# A minibinder against a Planctomycetia cupin

The target was a cupin type-2 domain-containing protein from Planctomycetia, possibly represented here by a single domain.

Target sequence: MVKVLQASELPFIEVPRISTRVHSDSGVGANETTVWEQWMESDGFIPMHYHDTEEVLVIMSGTISLELDGRAIRLNAPASIIVEQEELHGIRPVGTEKVHLFGIFPTAFPKIFDESGRPRPLPTHDQTMTENPYDS

Its site was built largely from loops and strands. It offered nonpolar surface at Val15, Pro16, Phe45 and Met48, among charged residues such as Arg17, Asp43, Arg92, Glu115 and Arg120. The starting binder had 69 residues in four helices.

Starting binder: NINEELREVLKSLSEEELKEIYEEFVKDSAKESGKSEEEMRKKYEKYKEKYPEEFLLSVANFYVVKKER

Modelled complex:
Amino acid sequence: MVKVLQASELPFIEVPRISTRVHSDSGVGANETTVWEQWMESDGFIPMHYHDTEEVLVIMSGTISLELDGRAIRLNAPASIIVEQEELHGIRPVGTEKVHLFGIFPTAFPKIFDESGRPRPLPTHDQTMTENPYDS
Amino acid sequence: NINEELREVLKSLSEEELKEIYEEFVKDSAKESGKSEEEMRKKYEKYKEKYPEEFLLSVANFYVVKKER
């Protein structure tokens, strides 16, 4: 089966300074992948966290500081980052340009853990919820 | 680690200063989104309820970036 989703019809999930659009996950009918598209204001950031799988981050525009355990790497778009499972990382925009990125996972249900190893619910759809926890 | 830096910023701010920064944060967010301040407060209270530390770090980050500009 082929499922086609027009991006203009996908809802945005809004958290402070970050808009997320889900192109693929279990909530939109994928069984094995997640693809998140994010727009981050220049005063936004993604806190330190890790996942239960590898993640590919594709930075489409902007400049970021990729925060790692004990160090940081400054990257100009376009760039790709392969984050191994359980690797702590965070993202902070550098300068005044909005950051546009995609996050890609080899699972339709990626998990998020904070620096303390506590799990966080995803801002995306899952089968146990009747609505996205970030929707108004 | 940016989280550690932001936690130190939060420790340096009084409750009054945090309230002022939060009001600026809400106003700025409403302006950029085209939504009302009341609407933005409702969204942020929902987020703060679920992710209180991440919310405070976001407000602190806004403060740091605003000072740099």

Every structure and every verdict on binding here was computed, not measured. Each design carried one or two replacements in the parent, meaning the best binder up to that point.

## The N-terminus and the C-terminal region

The first design, Asn1→His, was much less likely to bind, by the model. The binder's Asn1 had rested against target Met48 and hydrogen-bonded to Glu115. With histidine there was no reliable placement of the binder, so we can only guess that the ring fitted less well than the small amide.

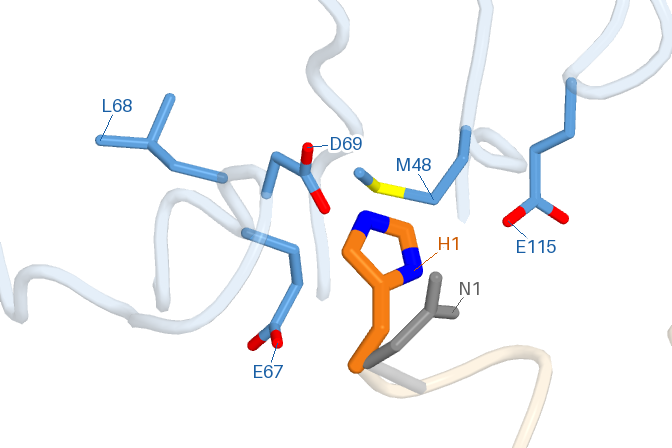
Asn1→His overlaid on the parent's pose near target Met48 and Glu115, with the old side chain gray, the new one orange and target residues blue. Only one of the repeated predictions is pictured each time, with dashes for its possible hydrogen bonds; the description keeps to bonds found in a majority of the models.

At the other end, Val65→Met was predicted to be severely damaging. Valine had lain against target Asp43, and the variant again could not be positioned with confidence. Perhaps a long, flexible chain was a poor substitute for a compact one there.

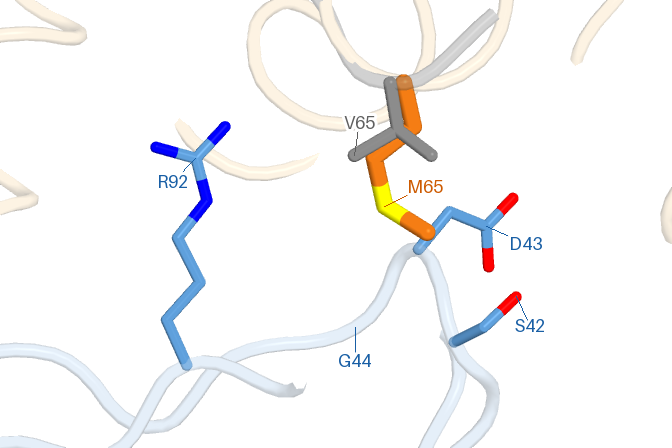
Val65→Met overlaid on the parent's pose near target Ser42, Asp43, Gly44 and Arg92.

With Phe25→Leu and Arg69→Pro together, predicted affinity was lower. The binder's phenylalanine had covered target Pro16 and Arg17, whereas leucine only grazed Arg17. Proline gave up arginine's hydrogen bond to target Ser42. The binder also shifted, losing the bond from its Asn1 to target Glu115, and neither replacement could be blamed alone.

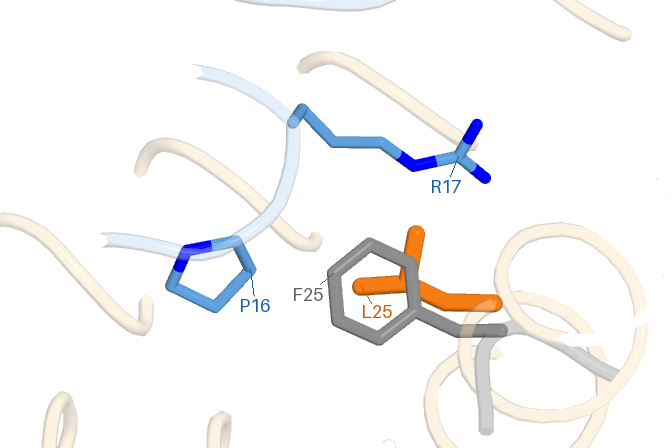
Phe25→Leu beside target Pro16 and Arg17.

Leu57→Met was expected to make a far weaker binder. Leucine had sat against target Phe45, and methionine yielded no dependable complex. Both are hydrophobic, so shape may have mattered as much as greasiness. The starting binder remained the parent.

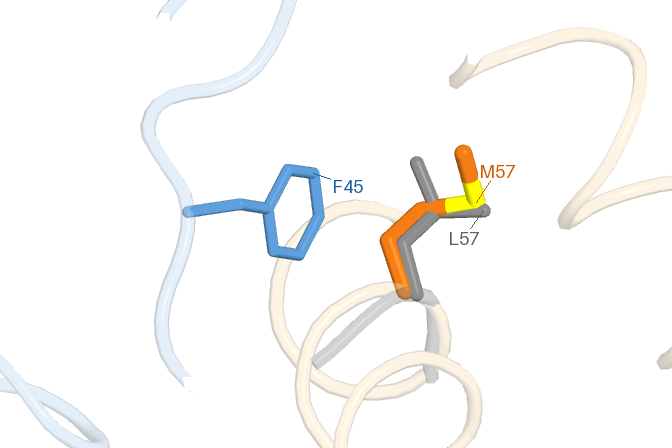
Leu57→Met overlaid on the parent's pose beside target Phe45.

## Helices 2 and 3

The next design combined Glu32→Asp with Ser33→Arg, and its predicted binding was stronger. Neither old side chain had made lasting contact with the target. Now Asp32 formed a salt bridge with target Arg17, despite lying near the like-charged Glu41, while Arg33 formed one with target Glu14 and hydrogen-bonded to Ser19. Matching charges probably outweighed some packing lost at binder Asn3 and Phe62, though the credit belonged to the pair. This design became the parent.

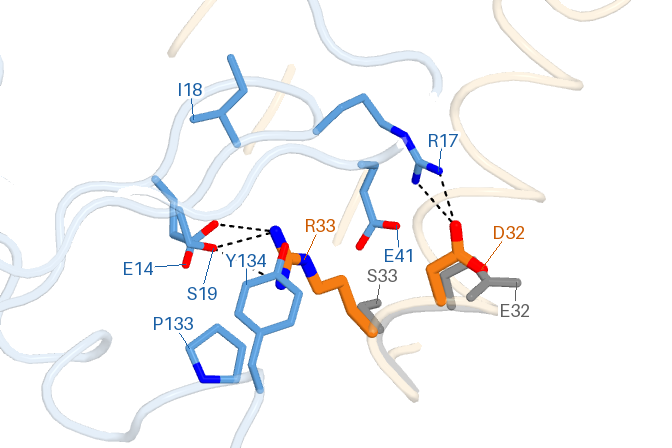
Glu32→Asp and Ser33→Arg with target Glu14, Arg17, Ser19 and Glu41.

Lys43→Pro was predicted to be damaging. Lysine had merely brushed target Met129, and proline made no consistent contact. Elsewhere, binder Glu53 came near target Asp114, a like charge. Proline can also disturb a helix, but the cause was unclear.

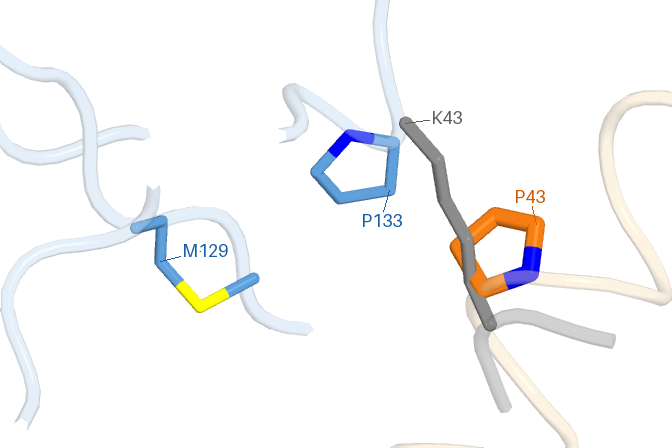
Lys43→Pro near target Met129 and Pro133.

## Around target Phe45 and the chain ends

For Phe55→Val with Leu57→Lys, predicted affinity was much lower. The binder's Phe55 had leaned on target Pro16, which valine did not reach, and lysine kept only a trace of leucine's contact with target Phe45. The binder moved, and its Tyr51 lost hold of target Arg120 and Pro121. Giving up hydrophobic packing at both positions was a plausible cause.

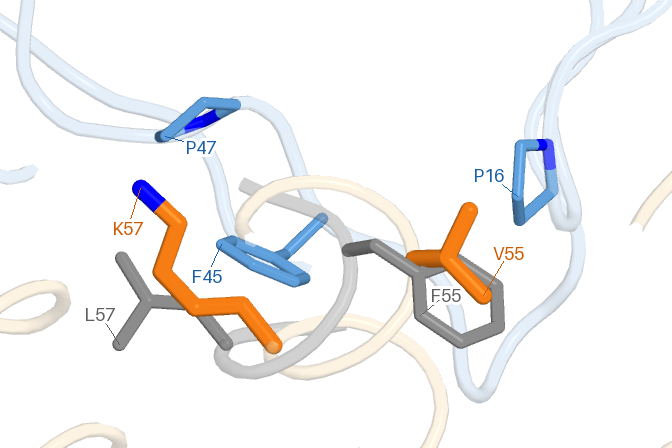
Phe55→Val and Leu57→Lys with target Pro16, Phe45 and Pro47.

A design carrying Ile2→Val and Glu53→Leu was less likely to bind, by the model. Valine kept isoleucine's target neighbours, Phe45, Met48, Glu67 and Arg92, while leucine abandoned the salt bridge from Glu53 to target Arg118. That was the more visible loss, although the smaller valine may also have filled its space less well.

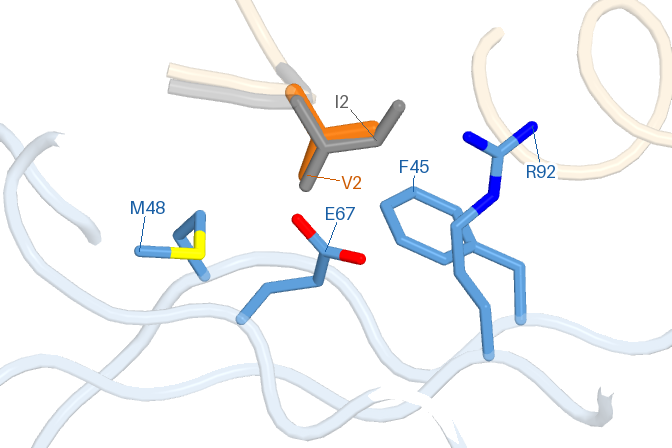
Ile2→Val among target Phe45, Met48, Glu67 and Arg92.

Pairing Asn1→Lys with Lys50→Ala weakened predicted binding. The new Lys1 traded the hydrogen bond to target Glu115 for a salt bridge with target Asp69, and Ala50 lost a faint touch on target Leu122. A new salt bridge, then, did not guarantee a gain.

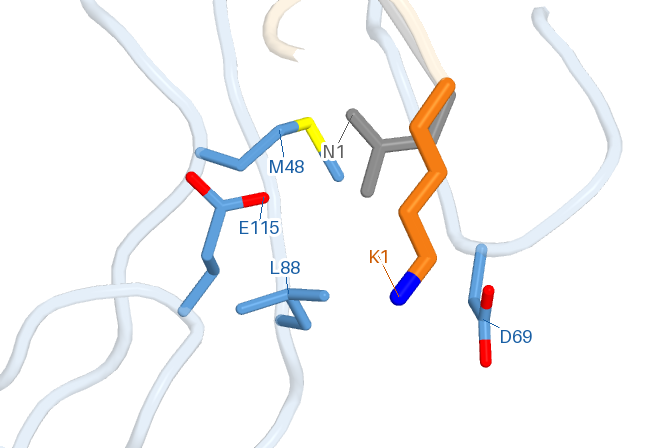
Asn1→Lys near target Met48, Asp69, Leu88 and Glu115.

Arg69→Gln, on its own, gave what was expected to be a weaker binder. In this parent the terminal arginine had hydrogen-bonded to target Ser42 and the backbone of Gly95; glutamine only skimmed Thr96. Arginine's reach and its several hydrogen-bond donors seemed to suit those loops.

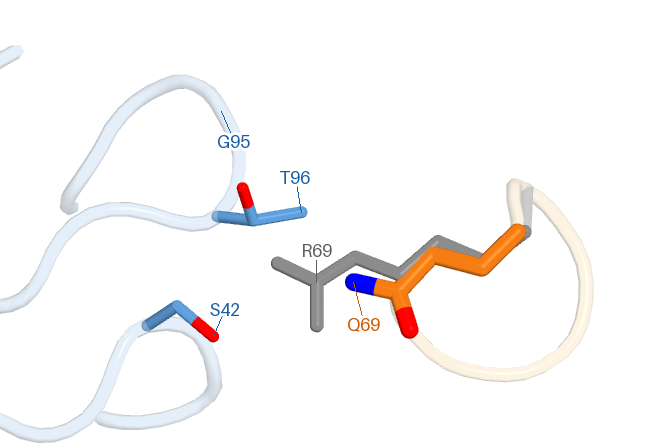
Arg69→Gln near target Ser42, Gly95 and Thr96.

## The Tyr51 loop and the helices around it

After Tyr51→Glu, predicted binding was far weaker. The binder's tyrosine had lain along target Arg120 and hydrogen-bonded to the backbone of Pro121. Glutamate still touched Pro121 but kept neither interaction, and extra contacts with target Arg17 did not compensate. A carboxylate lacks the ring's flat face and cannot normally donate a hydrogen bond, which may explain the loss.

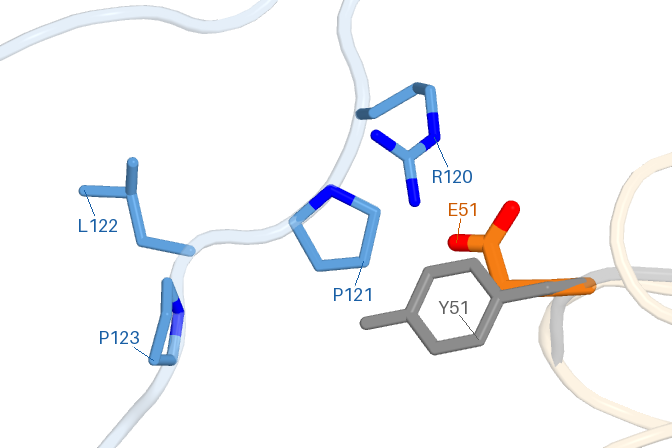
Tyr51→Glu beside target Arg120, Pro121, Leu122 and Pro123.

Arg33→Gly with Leu57→Asp was predicted to be highly damaging, and no trustworthy binding mode emerged. The design removed the arginine that had engaged target Glu14 and Ser19, and put a charge where leucine had met target Phe45. Either might have been enough.

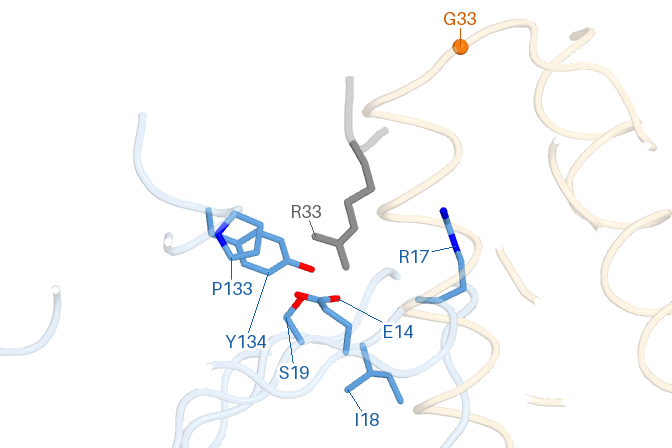
Arg33→Gly overlaid on the parent's pose near target Glu14, Arg17, Ser19 and Tyr134.

Lengthening a side chain with Asp28→Glu raised predicted affinity. Both versions made only glancing contact with target Arg17, so the local contacts did not explain the result. Farther away, binder Tyr47 gained a hydrogen bond to target Arg120. Glutamate generally favors helices more than aspartate does, which might have helped. This design took over as parent.

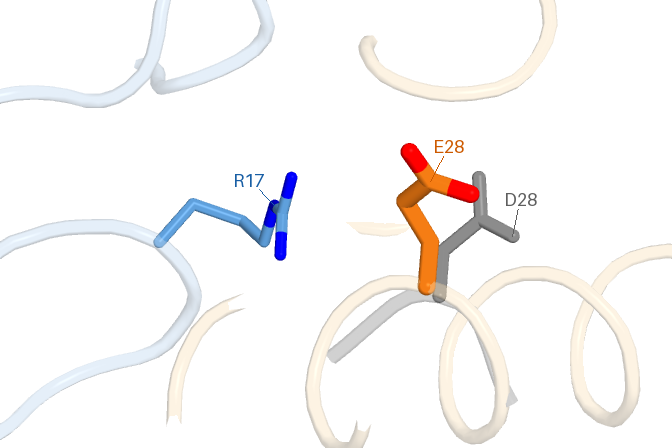
Asp28→Glu beside target Arg17.

## The aromatic positions of helices 3 and 4

Phe62→Leu left the design less likely to bind, by the model. Leucine met target Asp43 just as phenylalanine had, but hydrogen bonds vanished elsewhere, from binder Asn1 to target Glu115 and from binder Tyr47 to target Arg120. The larger ring may have helped to seat the binder as a whole.

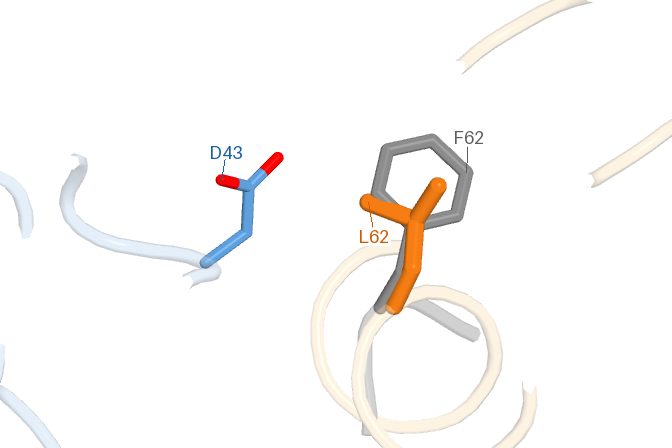
Phe62→Leu beside target Asp43.

Then came Tyr47→Phe with Ser58→Ala, a combination predicted to be advantageous. Phenylalanine kept the ring against target Val15 and Pro16 while shedding the hydrogen bond to Arg120, so that bond was apparently dispensable. Alanine settled against target Pro16, which serine had scarcely reached. Removing the hydroxyls may have suited this nonpolar patch, though neither replacement was tested separately. Both were carried into the new parent.

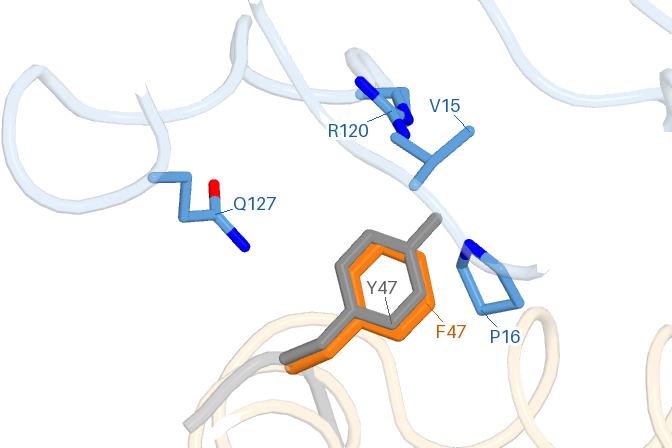
Tyr47→Phe with target Val15, Pro16, Arg120 and Gln127.

Lys43→Pro with Phe55→His was expected to produce a much weaker binder. This time proline lay against target Glu14 and Gln127, in place of lysine's light touch on Met129. Histidine lost phenylalanine's contact with target Pro16, and binder Asn61 lost its hydrogen bond to target Arg92. New salt bridges from binder Glu5 and Lys35 did not rescue the design. The more polar ring at position 55 was a reasonable suspect.

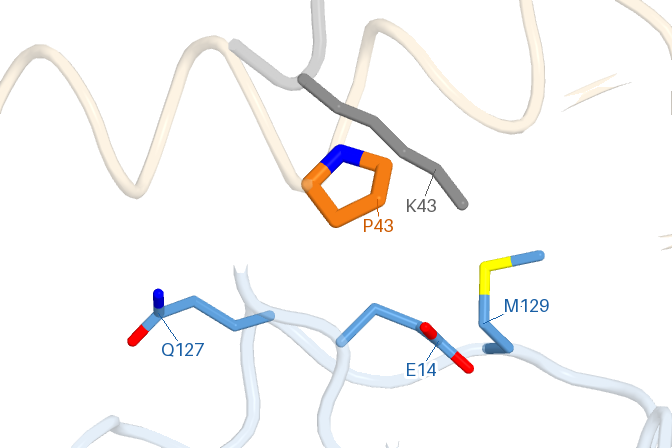
Lys43→Pro near target Glu14, Gln127 and Met129.

With Glu28→Gln and Tyr51→Gln, predicted affinity fell steeply, and the binder had no credible position on the target. Glu28 had been marginal at target Arg17, whereas Tyr51 had rested on target Arg120 and hydrogen-bonded to the backbone of Pro121 and Leu122. Given the earlier glutamate result, losing tyrosine seemed the likelier cause.

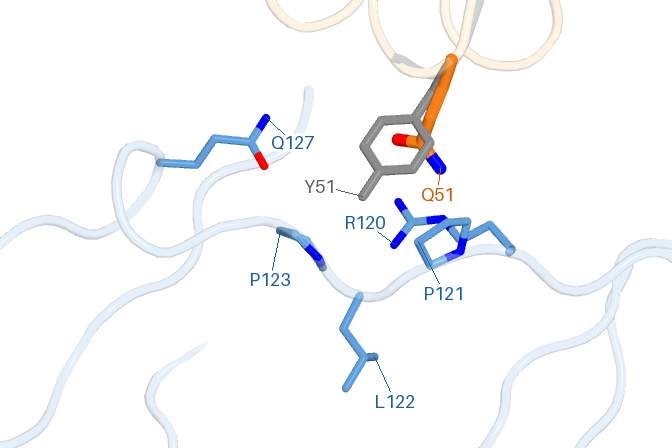
Tyr51→Gln overlaid on the parent's pose near target Arg120, Pro121, Leu122 and Pro123.

## The edges of the site

Predicted binding was weaker for Arg7→Gly with Arg69→Lys. Glycine erased a salt bridge with target Glu115. Lysine kept the positive charge at position 69 but none of arginine's contacts with target Ser42, Gly95 and Thr96, suggesting that charge alone could not hold them.

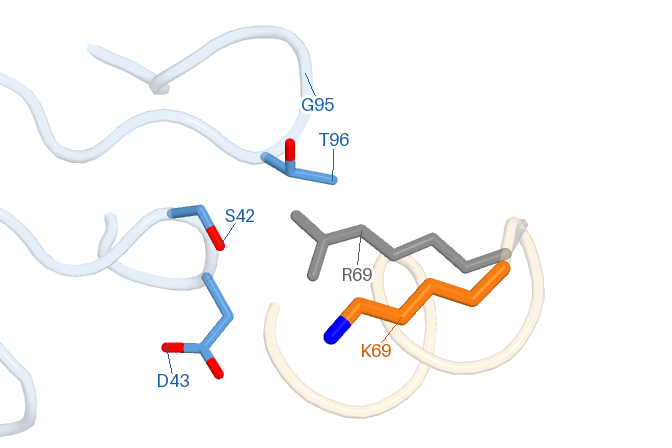
Arg69→Lys near target Ser42, Asp43, Gly95 and Thr96.

Phe25→Leu with Lys43→Pro was predicted to be tolerated, with binding about level with the parent's. Here leucine preserved phenylalanine's contacts with target Pro16 and Arg17, and proline again exchanged a slight touch on target Met129 for contact with Glu14 and Gln127. Both replacements had appeared in poorer designs, so their effects probably depended on the surrounding sequence. The parent was kept.

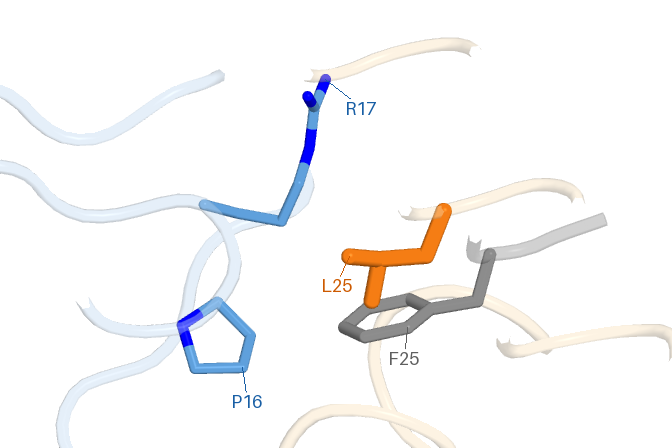
Phe25→Leu next to target Pro16 and Arg17.

## The whole interface

The best design carried Asp28→Glu, Glu32→Asp, Ser33→Arg, Tyr47→Phe and Ser58→Ala. Its interface was modelled with confidence, and its predicted binding was far stronger than the starting binder's.

Best binder: NINEELREVLKSLSEEELKEIYEEFVKESAKDRGKSEEEMRKKYEKFKEKYPEEFLLAVANFYVVKKER

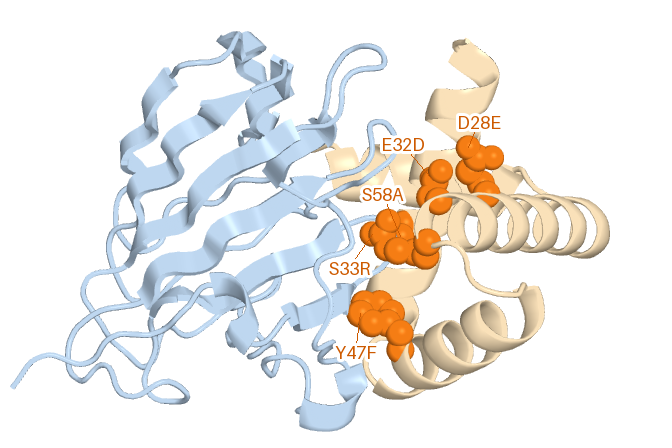
The whole complex, with the target pale blue, the binder pale orange and side chains that differ from the start as orange spheres.

So what did this target want? The predictions favored nonpolar cover for target Pro16, from binder Phe47, Phe55 and Ala58, and branched hydrophobic residues against target Phe45, above all Leu57, with Ile2 nearby. Beside target Asp43 they preferred Val65 and Phe62. Around these patches they favored specific polar partners: Asn1 and Arg7 for target Glu115, Tyr51 for the stretch from target Arg120 to Leu122, and Arg69 for target Ser42 and Gly95. On helix 2 they favored Glu28, along with Asp32 and Arg33 facing the opposite charges of target Arg17 and Glu14.

They argued against methionine at binder position 57 or 65, charge at 57, small or polar residues at 55, and giving up Asn1, Tyr51 or Arg69, though some of that evidence came only from paired replacements. Proline at 43 was neutral at best. Above all, similar chemistry was no assurance of similar predicted binding.